The starting design is a 119-residue nanobody (VHH), modeled against an antitoxin Xre-like helix-turn-helix domain-containing protein from Rhizobium.

Target sequence: MDPIPSIVLKIAREFLGLSQDQIAILLGIARSTVQRIERGDDVAEPYVSVVRRFYEDQGIQFLTPADGEGWGLRNTNLVSGRTALNTLANIPRSKRAKPLPTDQS

Starting nanobody: QVQLVESGGGLVQAGGSLRLSCTASGRTSDIISMAWFRQAPGKEREFLATVNFIGDGTYYMDSVKGRFTISRDKGKNTVYLQMDSLKPEDTAVYYCTAFRLGRRSTMYWGQGTQVTVSS

In silico complex, binder last:
Amino acid sequence: MDPIPSIVLKIAREFLGLSQDQIAILLGIARSTVQRIERGDDVAEPYVSVVRRFYEDQGIQFLTPADGEGWGLRNTNLVSGRTALNTLANIPRSKRAKPLPTDQS
Amino acid sequence: QVQLVESGGGLVQAGGSLRLSCTASGRTSDIISMAWFRQAPGKEREFLATVNFIGDGTYYMDSVKGRFTISRDKGKNTVYLQMDSLKPEDTAVYYCTAFRLGRRSTMYWGQGTQVTVSS
Repeated sequence: MDPIPSIVLKIAREFLGLSQDQIAILLGIARSTVQRIERGDDVAEPYVSVVRRFYEDQGIQFLTPADGEGWGLRNTNLVSGRTALNTLANIPRSKRAKPLPTDQS
Repeated sequence: QVQLVESGGGLVQAGGSLRLSCTASGRTSDIISMAWFRQAPGKEREFLATVNFIGDGTYYMDSVKGRFTISRDKGKNTVYLQMDSLKPEDTAVYYCTAFRLGRRSTMYWGQGTQVTVSS
């Protein structure tokens, strides 16, 4: 597998409009593991591979460096919704509940 | 193409324990995770726990971490939710889900099982 820079994986998630919690929930991996992947920390290859494959399945095309250009990506989705994202409608964008109605720590 | 069957729900006293199970059947070869959600009356469906089939990683909602444990039976597409120290606020319909990765990634939902925790 080509080593994709961690920032490109982060941009792919954001381009799809997905939160780190949604990725964690869907793929069954800890949110901290998603964070470590996007930070460039050492993470077990099966998790990185699953994340990359999920983004590709959702329409992200990764572009390897060529002709003096660096890494890129293209979101091949039109503006219309996709089935997987529609299925995520009932998954909260943040797993962490706000402290009600009290603490701002 | 994937059917999920939950079992193990019922009535339990506060402080008690309950174990839910869910078995996936049908086109299961590309299931990469299974998860539990719940929905209490008048509330939105909420995530509880998920397990990854690739490396057996787990992820929990903070409010159930330490009380609920998700696990799976390797060799079967069966997932369990062990629920300990149950509280009346855990009363809900509990749903099993499976996420199948592929060209048309799909999340499948079971019909749910009722858990009622009496005080």

Residues are numbered sequentially along each chain, not by an antibody scheme. All structures and effects on binding here are computed, and none has been tested experimentally.

The nanobody sits over the end of a target helix (A24 to L27) and the loop that follows (G28 to A30). Binder S33 in CDR1, and T50 and N52 in CDR2, hydrogen bond to the target backbone there, while binder Y59 lies alongside. CDR2 and CDR3 also reach another target helix, running from P46 to Q58. At the edge, the binder's framework meets target I91 and K95.

This design is the current lead at the outset. Each trial is built on the current lead and compared with it.

## Trial 1: S33→Q

Following S33→Q, the complex is predicted to show severely impaired binding. In the current lead, this CDR1 serine hydrogen bonds to the backbone of target L26. The variant cannot be placed reliably, so its contacts are unknown. Glutamine can also form hydrogen bonds, but it is probably too long for a position so close to the target's main chain. S33 stays.

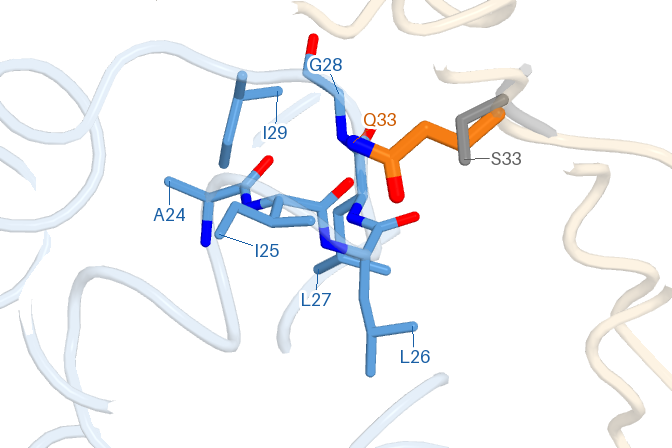
S33→Q overlaid on the current lead's pose near target L26 and L27, with the old side chain gray, the new one orange and target residues blue. These views use one predicted model apiece and draw its polar contacts as dashes; the discussion ignores those that don't recur across predictions.

## Trial 2: V51→L

Predicted affinity following V51→L is about the same as the current lead's. Valine and leucine at this CDR2 position both only graze target G28, which probably explains the indifference. Elsewhere, binder S33 gains contact with target L27 and binder S105 a hydrogen bond to target Q58, without evident benefit. The substitution is not kept.

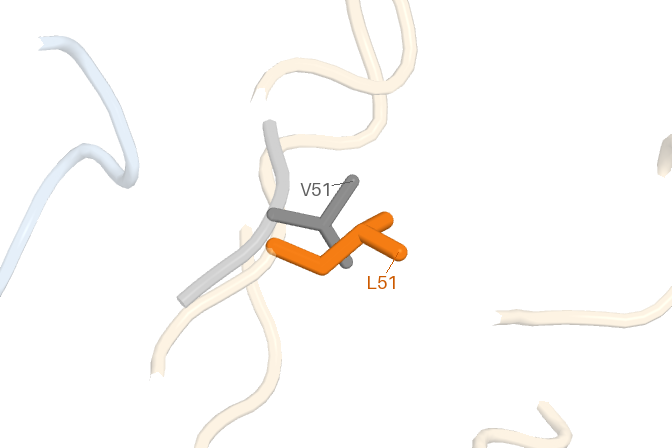
V51→L, with no target residue close enough to be drawn.

## Trial 3: S33→Y + Y59→D

S33→Y + Y59→D is expected to leave the nanobody a much weaker binder, and it yields no dependable pose. Tyrosine puts a bulky ring where serine meets the backbone of target L26. Aspartate replaces a CDR2 ring that rests on target A24, I25 and their neighbors, and puts negative charge where that ring hydrogen bonds to acidic target D21. Either change could be responsible, and both are discarded.

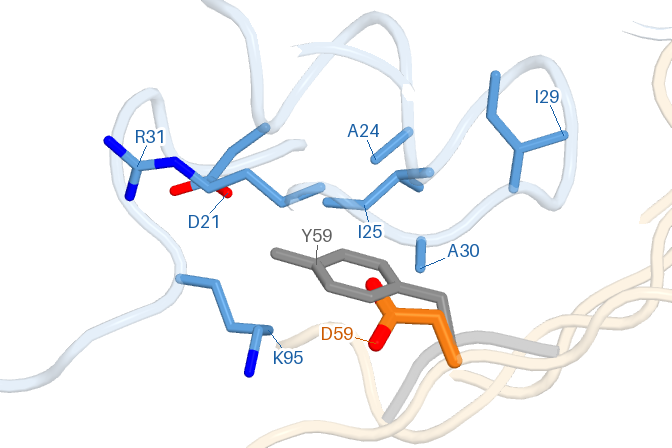
Y59→D overlaid on the current lead's pose, with target D21, A24, I25 and R31.

## Trial 4: G55→N + G57→H

With G55→N + G57→H, modeled binding appears diminished. Both CDR2 glycines hydrogen bond to target Y47 through their backbones, and the variant's placement is too uncertain to say what survives. Glycine allows close approach and unusual backbone angles, so new side chains could crowd or reshape this loop. The trial cannot separate the two effects, and neither substitution is kept.

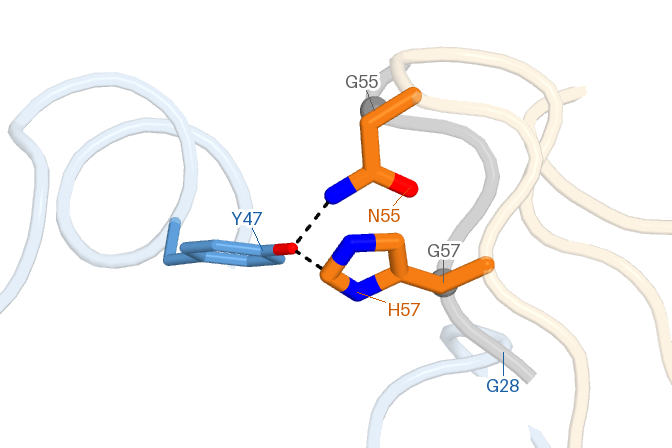
G55→N + G57→H beside target G28 and Y47.

## Trial 5: G55→P

Following G55→P, the complex shows a large loss of predicted binding and has no trustworthy pose. Proline restricts the backbone and lacks an amide hydrogen. It probably cannot reproduce the shape that lets glycine hydrogen bond to target Y47. G55 is retained.

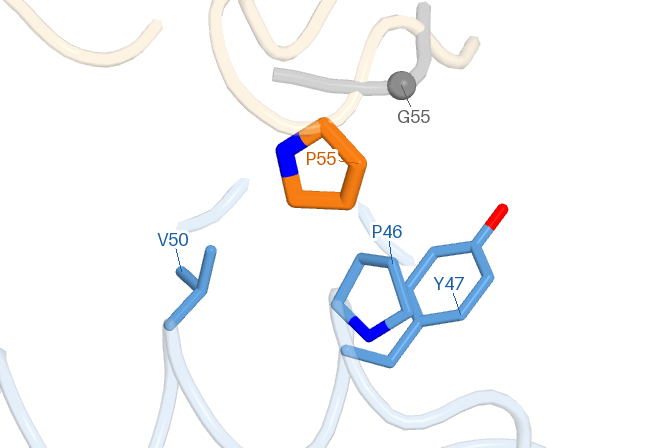
G55→P near target P46, Y47 and V50.

## Trial 6: L101→T

Computed affinity decreases following L101→T. The CDR3 leucine lies against target R53 and F54, where the arginine's aliphatic stem and the phenyl ring offer a nonpolar surface. Threonine is shorter and more polar, so it likely covers this patch poorly, although the new pose is too doubtful to confirm that. The current lead stands.

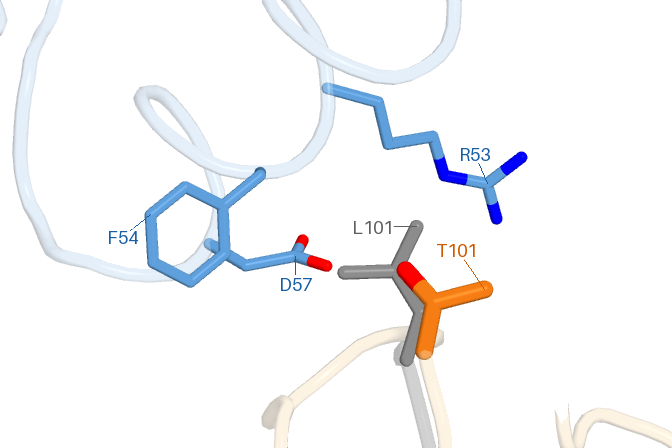
L101→T with target R53, F54 and D57.

## Trial 7: G57→S

G57→S leaves the nanobody a stronger binder by prediction. The serine keeps glycine's backbone hydrogen bond to target Y47, adds another to the backbone of target A30, and nestles against target I29 and Y47. A small polar side chain seems to fit here and make use of an available backbone partner.

Binder S33 and S105 also gain the same contacts as in trial 2. Those brought no clear benefit then, which points to the serine itself as the likelier cause. This variant becomes the current lead.

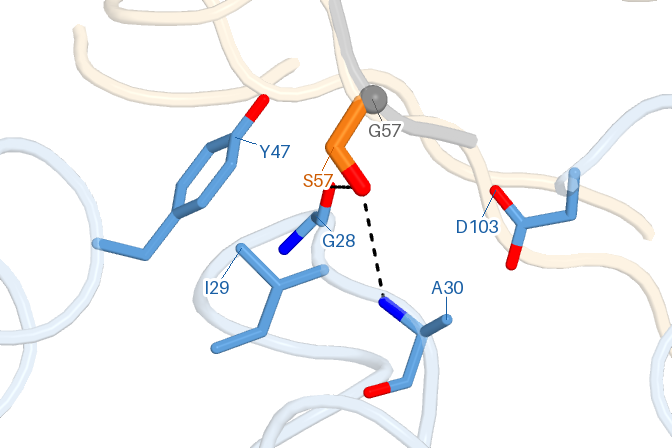
G57→S among target G28, I29, A30 and Y47.

## Trial 8: Y59→V + F99→Y

In the presence of Y59→V + F99→Y, computed binding appears enhanced. Valine gives up the tyrosine's hydrogen bond to target D21 and its contacts with I25, A30 and R31. It still touches target A24 and now meets G28, I29 and K95. In CDR3, Y99 keeps the phenylalanine's contacts with target L26, L27 and F54, while its hydroxyl allows a hydrogen bond to target Q58.

Backbone hydrogen bonds shift as well. Binder D62 gains one to target K95 and binder G102 one to target D57, while binder N52, S57 and S105 each lose one. Adding a polar bond without sacrificing packing is a plausible advantage, but neither substitution can be credited alone. Both enter the current lead.

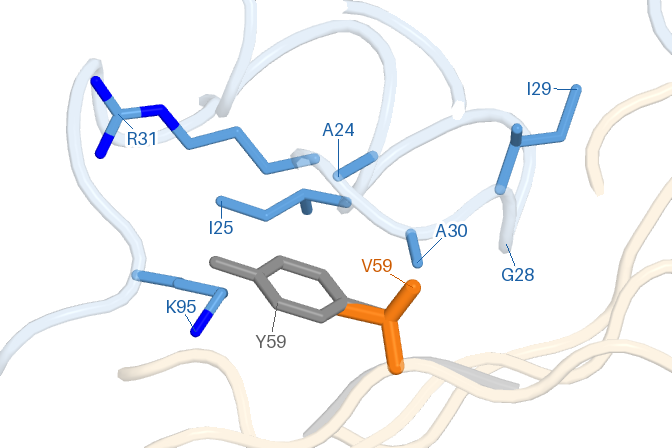
Y59→V with target A24, G28, I29 and K95.

## Trial 9: G55→A

Following G55→A, the modeled complex shows impaired binding. Alanine touches target Y47, but the backbone hydrogen bond to that residue disappears. Binder I54 also loses contact with target P46, binder L101 with target F54, and binder D62 its backbone bond to target K95. Even a methyl group seems enough to disturb how CDR2 sits, so glycine remains.

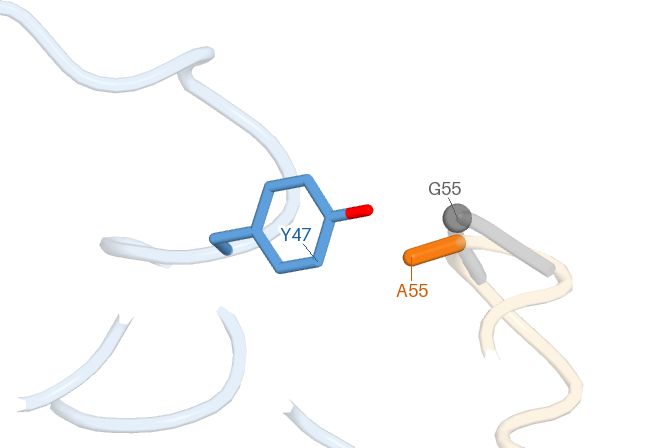
G55→A next to target Y47.

## Trial 10: Y99→G

Relative to the current lead, predicted affinity falls steeply following Y99→G. The tyrosine ring spans target L26, L27 and F54 and hydrogen bonds to Q58. Without it, the nanobody adopts a different pose, in which the glycine only brushes target I25. The ring probably anchors the binder across both helices, and it is retained.

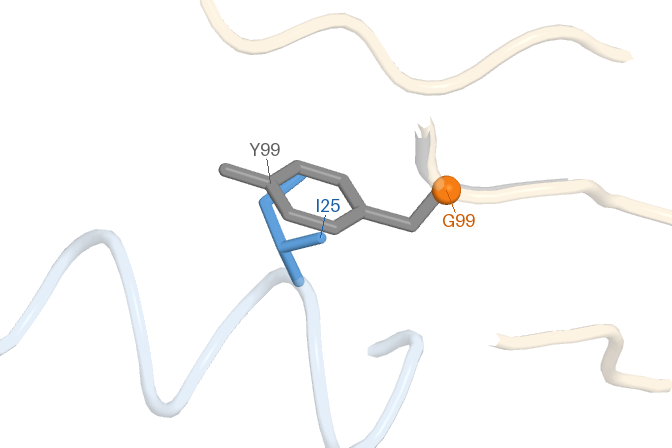
Y99→G near target I25, with the previous binder overlaid on the new pose.

## Trial 11: N52→Y + S105→W

N52→Y + S105→W is predicted to make a far weaker binder, with no well-defined placement. In CDR2, N52 hydrogen bonds to the backbone of target L27 and rests on G28. In CDR3, S105 hydrogen bonds to target D57. Large aromatic groups could disrupt either compact polar contact, and their effects cannot be told apart. Both substitutions are dropped.

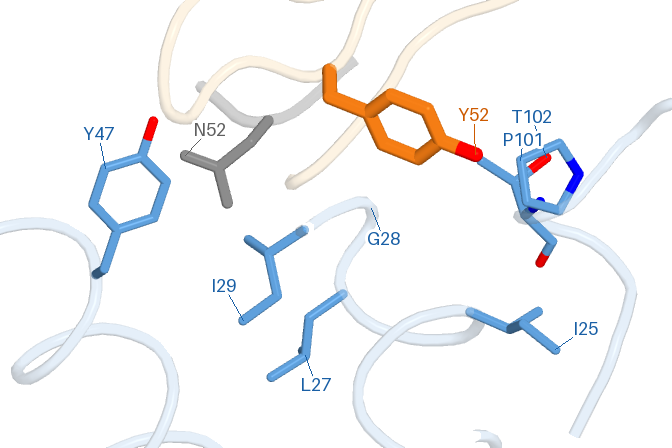
N52→Y with target L27, G28, I29 and Y47.

## Trial 12: N52→E

With N52→E, modeled binding appears greatly diminished, and the pose is again unreliable. Backbone carbonyls at the end of a helix, such as that of target L27, favor hydrogen bond donors. Asparagine can donate, whereas glutamate is longer, negatively charged and normally only accepts. Together with trial 11, this suggests the site needs a compact donor. N52 stays.

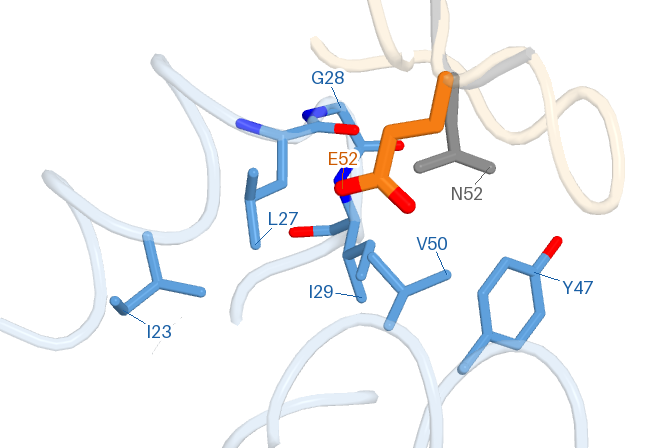
N52→E overlaid on the current lead's pose, near target L27, G28 and I29.

## Trial 13: T50→Y + G55→K

Following T50→Y + G55→K, predicted binding is heavily impaired, and no convincing pose emerges. Binder T50 hydrogen bonds to the backbone of target I25 and sits against I25 and G28, a fit that tyrosine may be too large to share. However, lysine replaces the glycine beside target Y47, where even alanine is unfavorable, so the loss cannot be pinned on position 50. Neither substitution is kept.

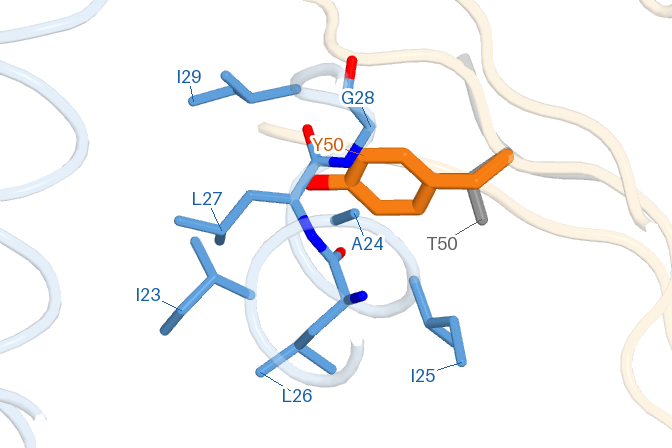
T50→Y overlaid on the current lead's pose, with target I25 through G28.

## Trial 14: L101→F

Computed affinity increases following L101→F. Leucine contacts target R53, F54 and D57, whereas phenylalanine keeps R53 and F54 and trades the acidic D57 for nonpolar V50. Nearby, binder R104 gains a backbone hydrogen bond to target D57 and hydrogen bonds to target T76 and N77.

Threonine, leucine and phenylalanine now form a series in which more hydrophobic surface fares better, probably by covering this helix face more fully. F101 joins the current lead.

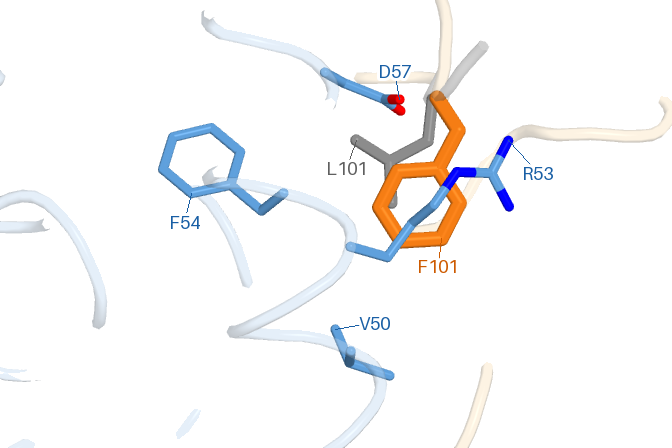
L101→F against target V50, R53, F54 and D57.

## Trial 15: Y99→A

Y99→A leaves a much weaker predicted binder, whose position on the target is unresolved. A methyl group can hardly replace a ring that covers target L26, L27 and F54 and bonds to Q58. Alanine lacks glycine's unusual flexibility, so the missing side chain is the simplest explanation for both this result and trial 10. Y99 remains.

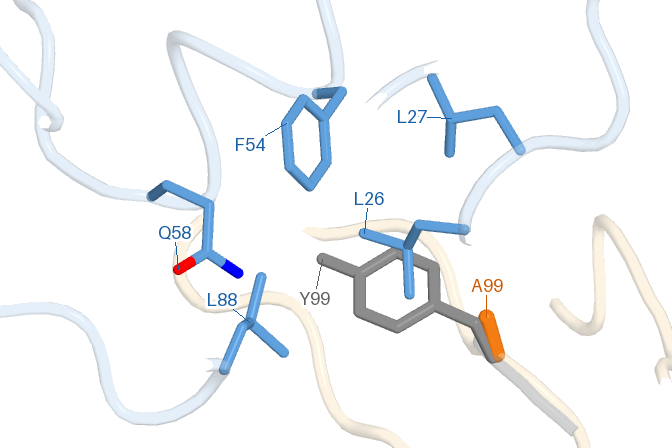
Y99→A overlaid on the current lead's pose, with target L26, L27, F54 and Q58.

## Trial 16: I54→E

In the presence of I54→E, computed binding appears sharply reduced. The CDR2 isoleucine makes a hydrophobic contact with target V50. No credible pose is available for the variant, but a carboxylate there would probably pay to shed water and get little in return. I54 is retained.

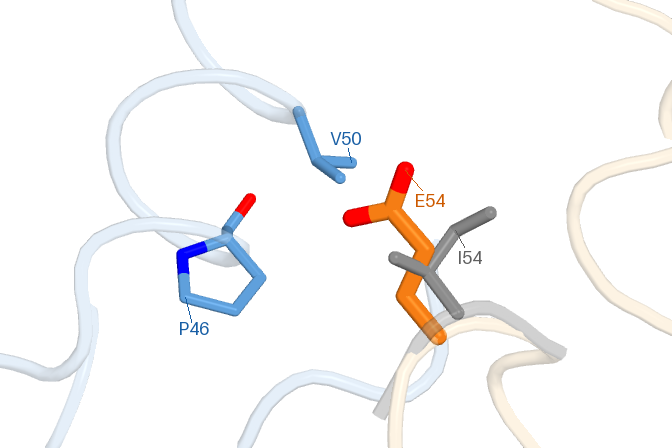
I54→E overlaid on the current lead's pose, beside target P46 and V50.

## Trial 17: R104→F

Following R104→F, the complex shows essentially unchanged predicted binding. This CDR3 residue keeps its backbone hydrogen bond to target D57 and its contact with Q58. It loses the bonds to target T76 and N77 and touches G59 instead. Either the new packing compensates or those bonds contribute little, which makes them a doubtful explanation for trial 14. The current lead keeps R104.

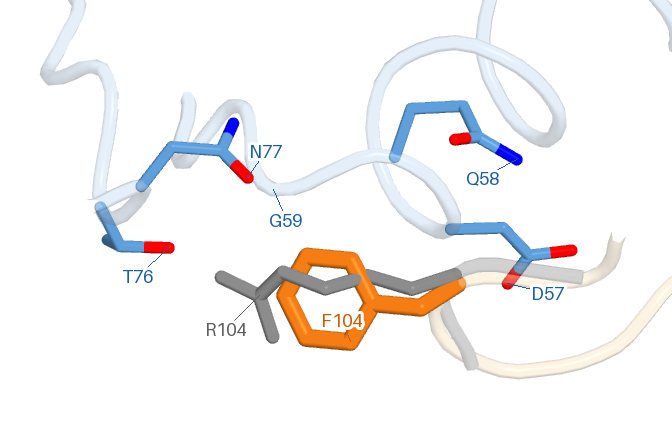
R104→F with target D57, Q58, G59, T76 and N77.

## Trial 18: G55→R

Predicted affinity drops markedly following G55→R, and the variant cannot be positioned with confidence. Arginine brings bulk and charge where the glycine backbone hydrogen bonds to target Y47. Every replacement tried here, alone or paired, fares worse, suggesting a need for glycine's small size or backbone freedom. G55 stays.

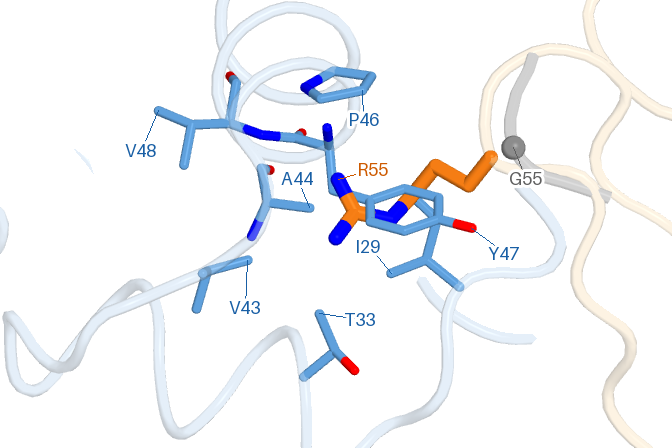
G55→R overlaid on the current lead's pose, near target I29, P46 and Y47.

## The final design and the target's preferences

The best design is the one from trial 14, carrying G57→S + Y59→V + F99→Y + L101→F. It is predicted to bind far better than the starting nanobody, and its interface is modeled with confidence.

Final nanobody: QVQLVESGGGLVQAGGSLRLSCTASGRTSDIISMAWFRQAPGKEREFLATVNFIGDSTVYMDSVKGRFTISRDKGKNTVYLQMDSLKPEDTAVYYCTAYRFGRRSTMYWGQGTQVTVSS

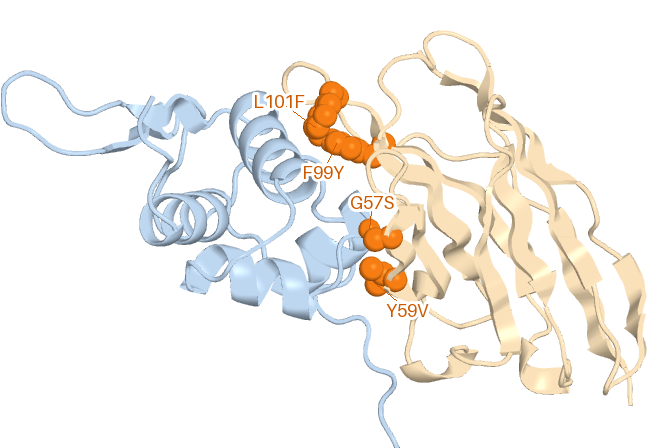
The final complex, with the target pale blue, the binder pale orange and the side chains that differ from the start as orange spheres.

Along the target backbone from I25 to G28, the predictions favor compact hydrogen-bonding side chains, supplied by binder S33, T50 and N52, although T50 is never varied alone. Beside target Y47, they favor glycine at binder position 55 and serine at 57.

On the nonpolar surface formed by target L26, L27, V50 and F54, they favor substantial hydrophobic side chains: isoleucine at binder position 54 and aromatic rings at 99 and 101. Tyrosine at 99 also reaches target Q58, but its advantage is seen only together with valine at 59. Binder positions 51 and 104 tolerate the alternatives tried.

The changes to avoid, by these predictions, are longer or bulkier side chains at binder positions 33 and 52, negative charge at 52 or 54, any replacement of G55, and small residues at 99 or 101.